Fitting a minibinder to a STAS/SEC14 domain protein

How can a small protein grip a helical surface that mixes oily and aromatic side chains with acids and amides? Nonpolar groups benefit from being covered, while polar groups need new partners when they lose contact with water. That is the problem posed by this site on a STAS/SEC14 domain-containing protein from Hymenobacter, approached here with an 85-residue minibinder.

Target sequence, possibly one domain of the protein: MIPTPPLPLLQLTPRPDLGILMGRWGFQPGPAQLPAAYEELARVGLREKCCFWLQDIRRRTLNDPQTTQWLLTDFFPDMAAQLGARLCVAYLVGPDLHQQIVTGPAFAPIDSYTGQPFVVGFFGDEGEAISWLTAQQEAAHP

Starting binder: MYSSEEFREAVDELVDIMVRAVEEDSRELVNEAFDKAEEILENADGYPPIMMLIFSQVKSLDPELREIGEERYAELKEKGRARRQ

Modelled complex:
């Protein structure tokens, strides 16, 4: 029997070879766990000077509406300002959630972020998420 | 500057004030919560956790109190940004 280590709430892995910061969410957090997770995400993002993030939330659901609004109106703009560059966040989601996002009004389409200090995309496939982030990198440094 | 334990205690006090503000629908307690939050930000590196906590609680307030809370939130956000520069 091979022991399986417990999953952390958020595992952050800088990938300098890809120019991205990977965040893998191990489970659905309670509200009290979210602030510390976002503090750690901010700290690592600033330390690595990385404005291309992949956030794997396949093991959880979307944030509650208040947290989502805070991310879009406060956290992401503040991170972009501190990084001095546009922040690009690719969410990797499970197939059921991806279908809900694609068919529902919960989030704006990618092109509606034109002129915003950040952009958010949702993907059902890790390769697609990474390809999108690579395209954003090329657009920022042509 | 706060130790880790002092920071935790200060955040617990803030949470208690915010819970009471929501339960009592109290203008005075909303302002006390923001005064406490400002104190924490002056003495510790708690910007994302404190701002997230307060943002969430402000959205739970009844409309009149929410207007006050949003104004105080914007002021606190500006002070936090100035500190980080």
């Amino acid at each position: 029997m091979i022991p399986t280590p417990p999953l952390p709430l958020l595992q952050l892995t800088p990938r300098p070879d890809l120019g991205i910061l990977m965040g893998r969410w191990g489970f659905q957090p309670g509200p009290a766990q979210l602030p510390a997770a976002y503090e750690e995400l901010a700290r690592v993002g600033l330390r690595e000077k990385c404005c291309f993030w992949l956030q794997d939330i396949r093991r959880r659901t979307l944030n509650d509406p208040q947290t989502t609004q805070w991310l879009l109106t406060d956290f992401f703009p503040d991170m972009a300002a501190q990084l001095g560059a546009r922040l690009c966040v690719a969410y990797l989601v499970g197939p059921d959630l991806h279908q809900q996002i694609v068919t529902g009004p919960a989030f704006a389409p990618i092109d509606s972020y034109t002129g915003q200090p950040f952009v958010v995309g949702f993907f059902g496939d890790e390769g697609e998420a990474i390809s999108w982030l690579t395209a954003q990198q090329e657009a920022a440094h042509p | 500057m706060y130790s880790s334990e002092e920071f935790r205690e200060a955040v617990d006090e803030l949470v208690d004030i915010m819970v009471r503000a929501v339960e009592e629908d109290s203008r005075e307690l909303v302002n006390e919560a923001f005064d406490k939050a400002e104190e924490i930000l002056e003495n510790a590196d708690g910007y994302p956790p404190i701002m997230m906590l307060i943002f969430s609680q402000v959205k739970s307030l009844d409309p009149e109190l929410r207007e006050i809370g949003e104004e105080r939130y914007a002021e606190l956000k500006e002070k936090g940004r100035a500190r980080r520069q």

All structures and shifts in binding described here come from computation, not experiment. Each variant is compared with the parent sequence, meaning the best design so far, and its changes are kept only if it does better. The residues being changed belong to the binder, and those they touch belong to the target.

What does P49W do? The binder's P49, in helix 3, rests against the target's P35 and E39.

Prediction: Binding is reduced, and the variant finds no reliable position on the target. Tryptophan may be hard to accommodate in this starting interface, though without a dependable structure that is a guess.

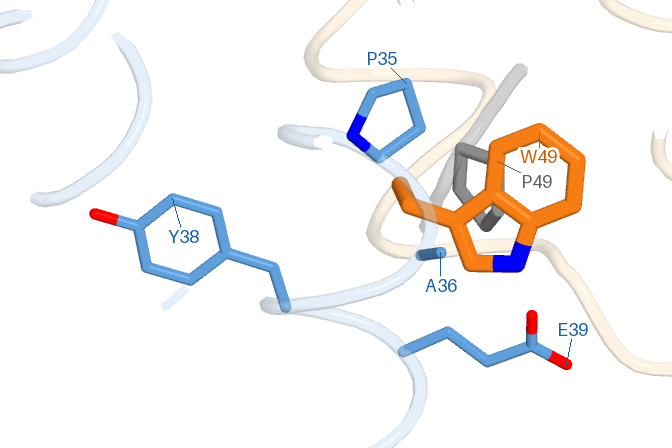
P49W beside target P35, A36, Y38 and E39, with the old side chain gray, the new one orange and the target's residues blue. The close-ups each come from a single predicted structure, whose polar contacts are dashed; the description keeps to bonds found in a majority of the models.

How does D45A fare? D45 lies in a binder loop and only grazes the target's E39.

Prediction: The variant is expected to be a weaker binder, with no convincing placement. So faint a contact does not explain this; the aspartate might help shape its own loop.

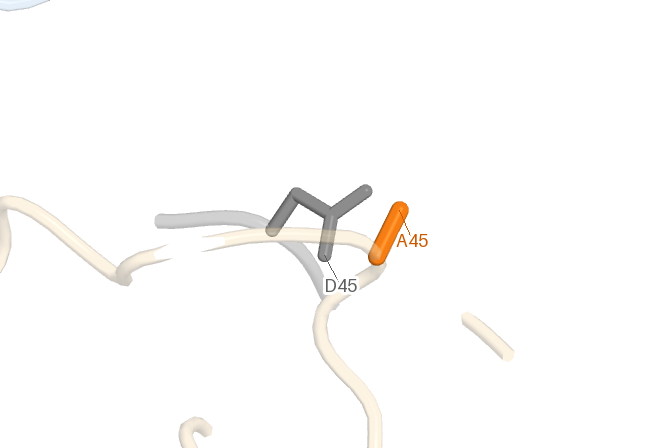
D45A, with the variant laid onto the parent's pose and no target residue near enough to draw.

What about P49I, which puts a branched hydrocarbon in place of the proline lying on P35 and E39?

Prediction: This is a predicted loss, and the binding mode is uncertain. Extra nonpolar bulk here is apparently not enough to help the starting design.

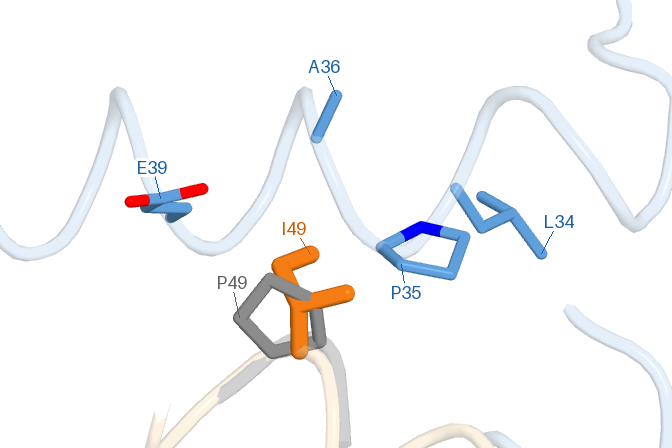
P49I, laid onto the parent's pose, near target L34, P35, A36 and E39.

What happens with P49A/M52Y? P49 meets P35 and E39, while M52, a turn along helix 3, lies against L34, P35, Y38, T67 and W70.

Prediction: Binding is improved, and both changes enter the parent sequence. A49 keeps the P35 contact. Y52 gives up Y38 but holds the others and adds a hydrogen bond to T67, while the binder's P48 reaches F75 and its L53 reaches P35. Tyrosine plausibly suits a nonpolar patch with a polar edge, but the credit cannot be divided between the two changes.

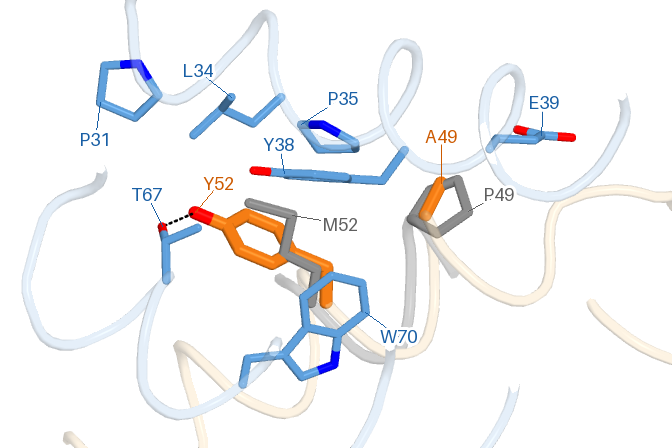
P49A/M52Y among target P31, L34, P35, Y38, E39, T67 and W70.

What follows from F55Q? The ring of F55, in helix 3, sits against the target's Q69 and W70.

Prediction: A weaker binder is expected, with no trustworthy model of the complex. A flexible, polar amide probably covers the tryptophan less well than an aromatic ring does.

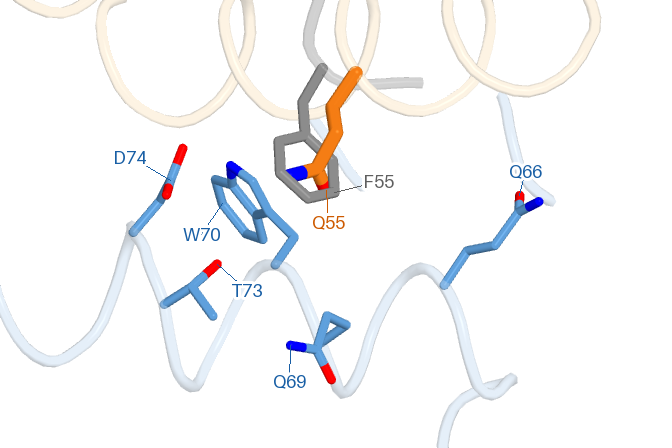
F55Q near target Q66, Q69, W70, T73 and D74.

How does Y52F/L53F compare? Y52 contacts L34, P35, T67 and W70 and hydrogen bonds to T67; L53 leans on P35.

Prediction: The pair brings a predicted loss and leaves the docking uncertain. Phenylalanine lacks the hydroxyl likely to be bonding with T67, but the larger residue at 53 could equally be responsible.

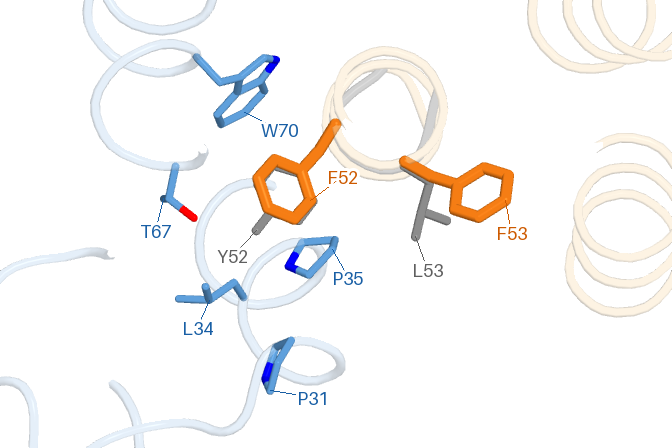
Y52F/L53F near target P31, L34, P35, T67 and W70.

What is the effect of F55K/S56L? F55 covers Q69 and W70, and its neighbor S56 just brushes Q66.

Prediction: Binding is greatly reduced, and no dependable arrangement emerges. Losing the ring is a reasonable suspect, given F55Q, although the leucine's share is unknown.

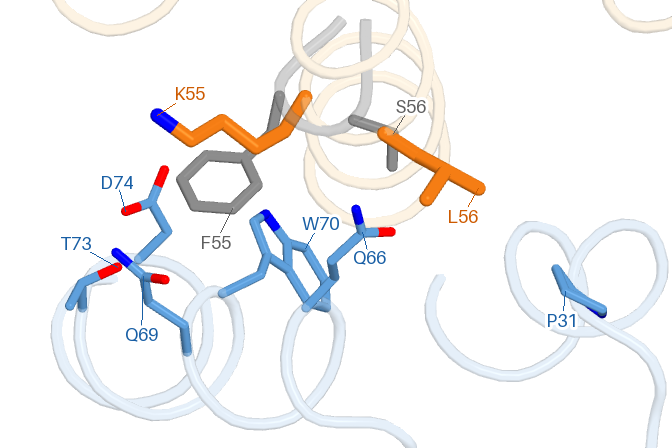
F55K/S56L near target P31, Q66, Q69, W70, T73 and D74.

Where does Y73M lead? Y73, in the binder's helix 4, hydrogen bonds to W70 and D74 and also lies against D74.

Prediction: It leads to a large predicted loss, without a credible placement on the target. Methionine offers nonpolar bulk but probably cannot replace a hydroxyl able to link the tryptophan's NH and the aspartate's carboxylate.

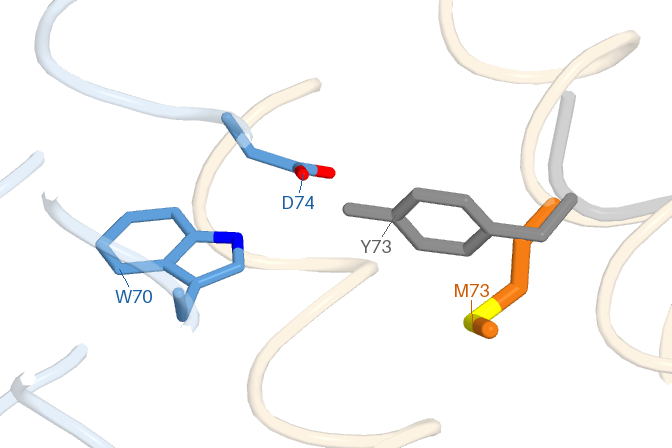
P-position view of Y73M, laid onto the parent's pose, with target W70 and D74.

What does P48F do? P48, near the start of helix 3, now touches E39 and F75.

Prediction: Binding is greatly improved, and F48 joins the parent sequence. The ring nestles among A42, W70, F75, D78 and M79, and the backbones of both F48 and A49 hydrogen bond to E39. Phenylalanine appears to fill a largely nonpolar hollow that proline could not. Removing proline also frees a backbone NH, which likely gives the glutamate a partner.

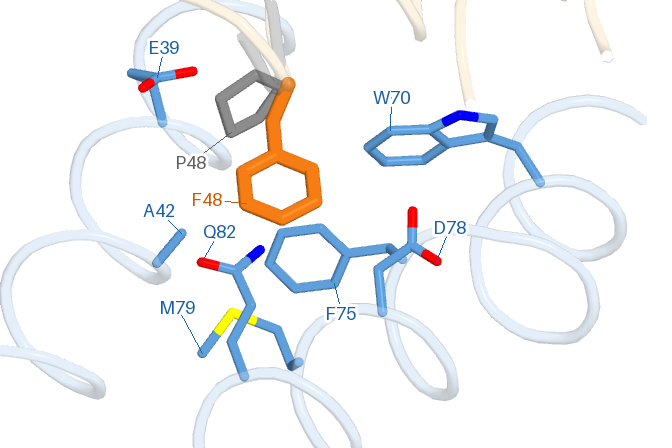
P48F among target E39, A42, W70, F75, D78, M79 and Q82.

How does Y73N fare, with a short amide replacing the tyrosine that bonds to W70 and D74?

Prediction: The variant is expected to be a much weaker binder. N73 hardly reaches D74, and the binder's F48 loses touch with W70. Together with Y73M, this suggests that the position needs tyrosine's combination of reach and hydrogen bonding.

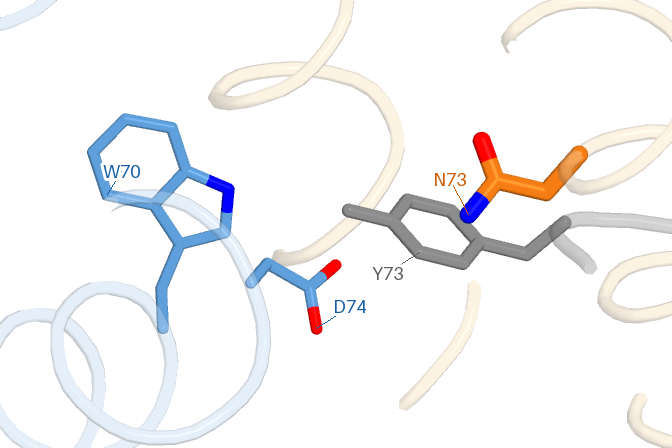
Y73N beside target W70 and D74.

What comes of A49S/F55L? A49 touches P35 and bonds to E39 through its backbone, while F55 rests on Q69 and W70.

Prediction: Binding is sharply reduced. S49 keeps alanine's contacts and adds a hydrogen bond to the P35 backbone, but L55 retains only W70. The binder's L53 also leaves P35, and its Y73 loses the bond to W70. Leucine may be a poor substitute for a flat ring, though neither change is tested alone.

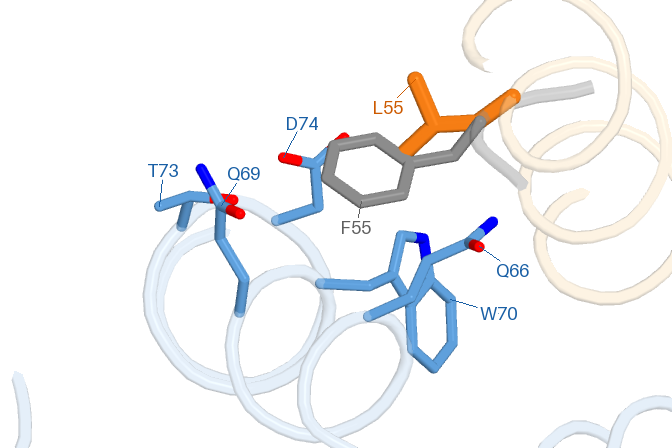
The F55L change near target Q66, Q69, W70, T73 and D74.

What about M51V? M51, in helix 3, makes only glancing contact with W70.

Prediction: The result is a large predicted loss, even though V51 now sits against W70. The contacts do not account for it. Valine's low preference for helices, or disturbed packing within the binder, might be involved.

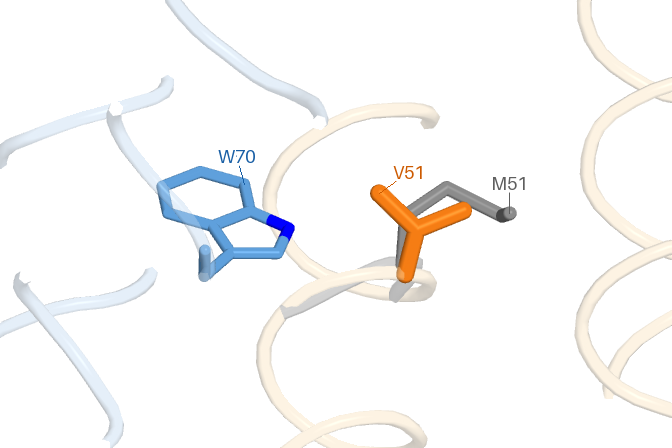
M51V next to target W70.

What happens with A49Y? The alanine lies on P35, with its backbone bonded to E39.

Prediction: A stronger binder is expected, and the parent sequence takes on Y49. The tyrosine spreads over P35, A36 and E39 while preserving the backbone bond. Its ring probably suits the small nonpolar faces of proline and alanine. Tryptophan's earlier loss here came before the changes at 48 and 52, so either the surroundings or the ring's shape may matter.

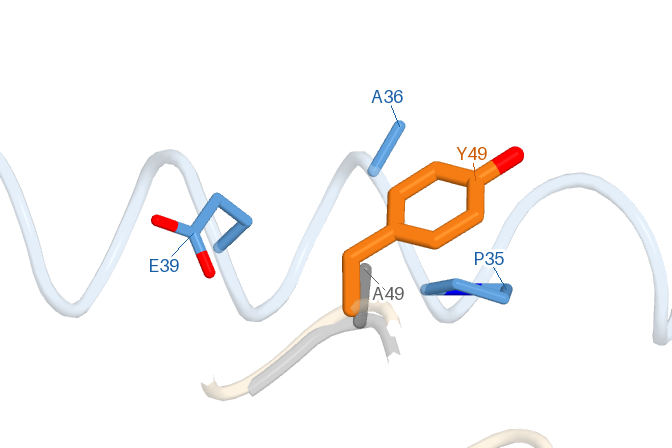
A49Y alongside target P35, A36 and E39.

How does K77P compare? K77, in helix 4, lies against D74 and forms a salt bridge with it.

Prediction: Binding is greatly reduced. P77 makes no lasting contact with the target, and a new hydrogen bond from the binder's Y47 to D78 does not compensate. Proline removes the charge pair and probably distorts the helix that also carries Y73.

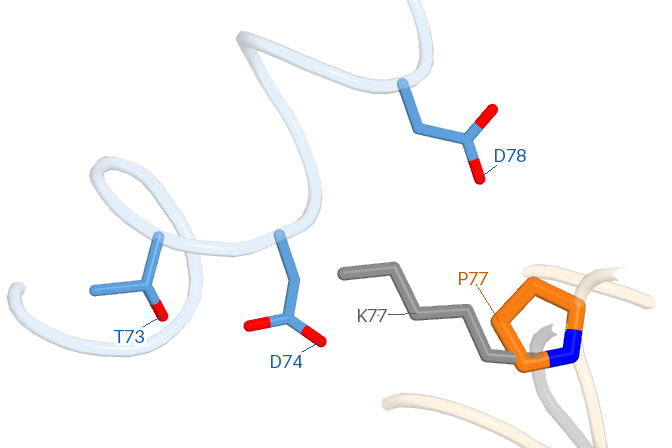
K77P near target T73, D74 and D78.

What does Y49P do, restoring the original residue where tyrosine covers P35, A36 and E39 and bonds to E39 through its backbone?

Prediction: It gives a large predicted loss. P49 still touches P35 and E39, but the A36 contact and backbone bond are gone. Elsewhere on the binder, Y52 leaves L34, K59 leaves Q66, and Y73 no longer bonds to W70. Lacking both a broad ring and a backbone NH, proline may shift how the whole binder sits.

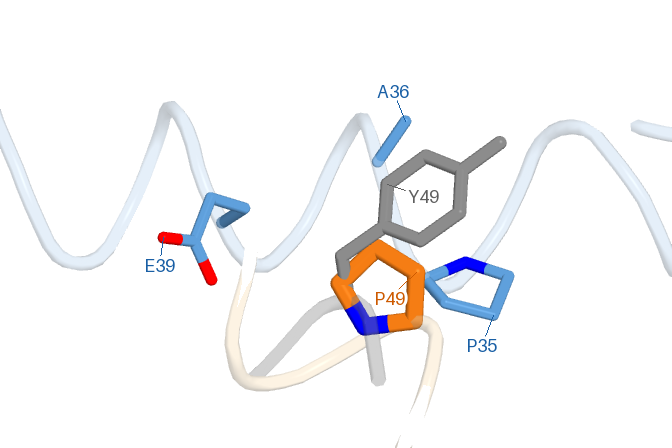
Y49P beside target P35, A36 and E39.

What is the effect of Y47N? Y47, at the start of helix 3, makes a backbone hydrogen bond to E39.

Prediction: A much weaker binder is expected, and its position on the target is unresolved. A backbone contact need not depend on the side chain, so the cause is unclear; the ring may help hold this end of the helix in place.

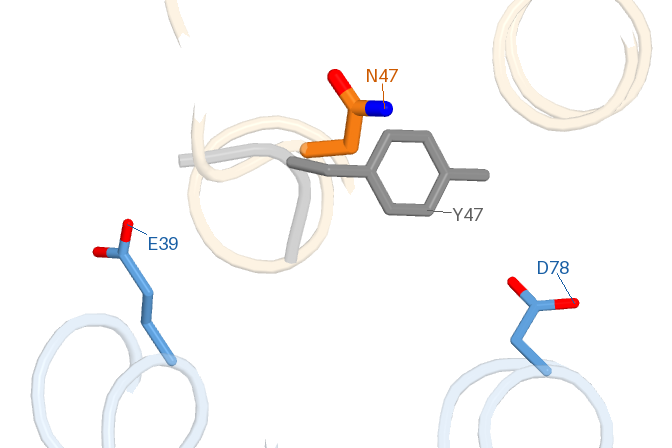
Y47N near target E39 and D78.

How does Y49I fare? Y49 spans P35, A36 and E39, with a backbone bond to the last.

Prediction: Binding is reduced. I49 keeps all the same partners, and the binder's R84 even gains a salt bridge with D78, so the contacts alone give no explanation. A flat ring may simply fit this surface more closely than a branched chain.

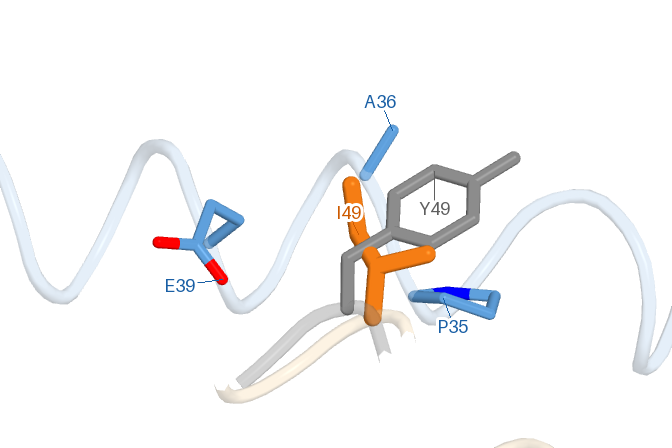
Y49I alongside target P35, A36 and E39.

What follows from S56M? S56, in helix 3, scarcely reaches the target's Q66.

Prediction: There is a predicted gain, and M56 is carried into the parent sequence. It settles against Q66, probably because a long, flexible side chain can close a gap that serine leaves open. Methionine also favors helices more than serine does.

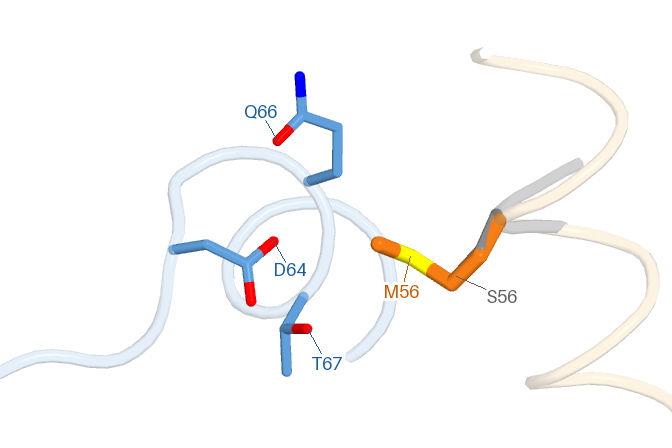
S56M near target D64, Q66 and T67.

What comes of Y49E/F55G? In the current parent sequence, Y49 lies on P35 and A36 and bonds to E39 through its backbone; F55 rests on Q69 and W70.

Prediction: Binding is greatly reduced. E49 keeps tyrosine's partners, but G55 has no stable contact. New contacts from binder Y47 to D78, F48 to E39 and M56 to W70 do not offset this. Glycine removes the ring and may loosen the helix, while glutamate brings negative charge close to E39; either could contribute.

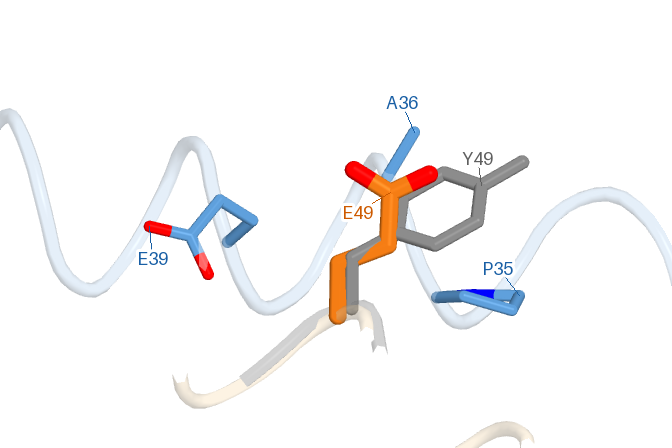
The Y49E change beside target P35, A36 and E39.

The best design overall carries P48F/P49Y/M52Y/S56M. It is expected to be a much stronger binder than the starting design, and its interface is modelled with confidence.

Final binder: MYSSEEFREAVDELVDIMVRAVEEDSRELVNEAFDKAEEILENADGYFYIMYLIFMQVKSLDPELREIGEERYAELKEKGRARRQ

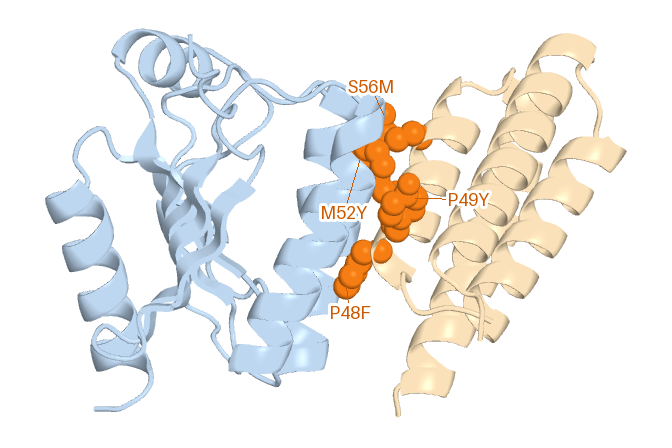
The whole final complex, with the target pale blue, the binder pale orange and the side chains that differ from the start shown as orange spheres.

What, then, does this target want from a binder? The predictions favor an aromatic face on helix 3. Phenylalanine at 48 fills the hollow around the target's W70, F75 and M79, tyrosine at 49 covers P35 and A36, and both offer backbone hydrogen bonds to E39. Tyrosine at 52 combines nonpolar packing with a bond to T67, though it was never introduced alone. Phenylalanine at 55 covers Q69 and W70, and methionine at 56 reaches Q66, with L53 on P35 and K59 on Q66 completing the face.

On helix 4, the predictions favor polar partners with long reach: tyrosine at 73 for W70 and D74, and lysine at 77 for D74. The binder's R81 pairs with D78 and its R84 bonds to Q82, although neither was varied.

The modelled results argue against proline at 48, 49 or 77, and against giving up the ring at 55 or the tyrosine at 73. They also favor keeping D45, Y47 and M51, whose modest contacts understate the predicted cost of the replacements tried. An added contact does not by itself mean better predicted binding.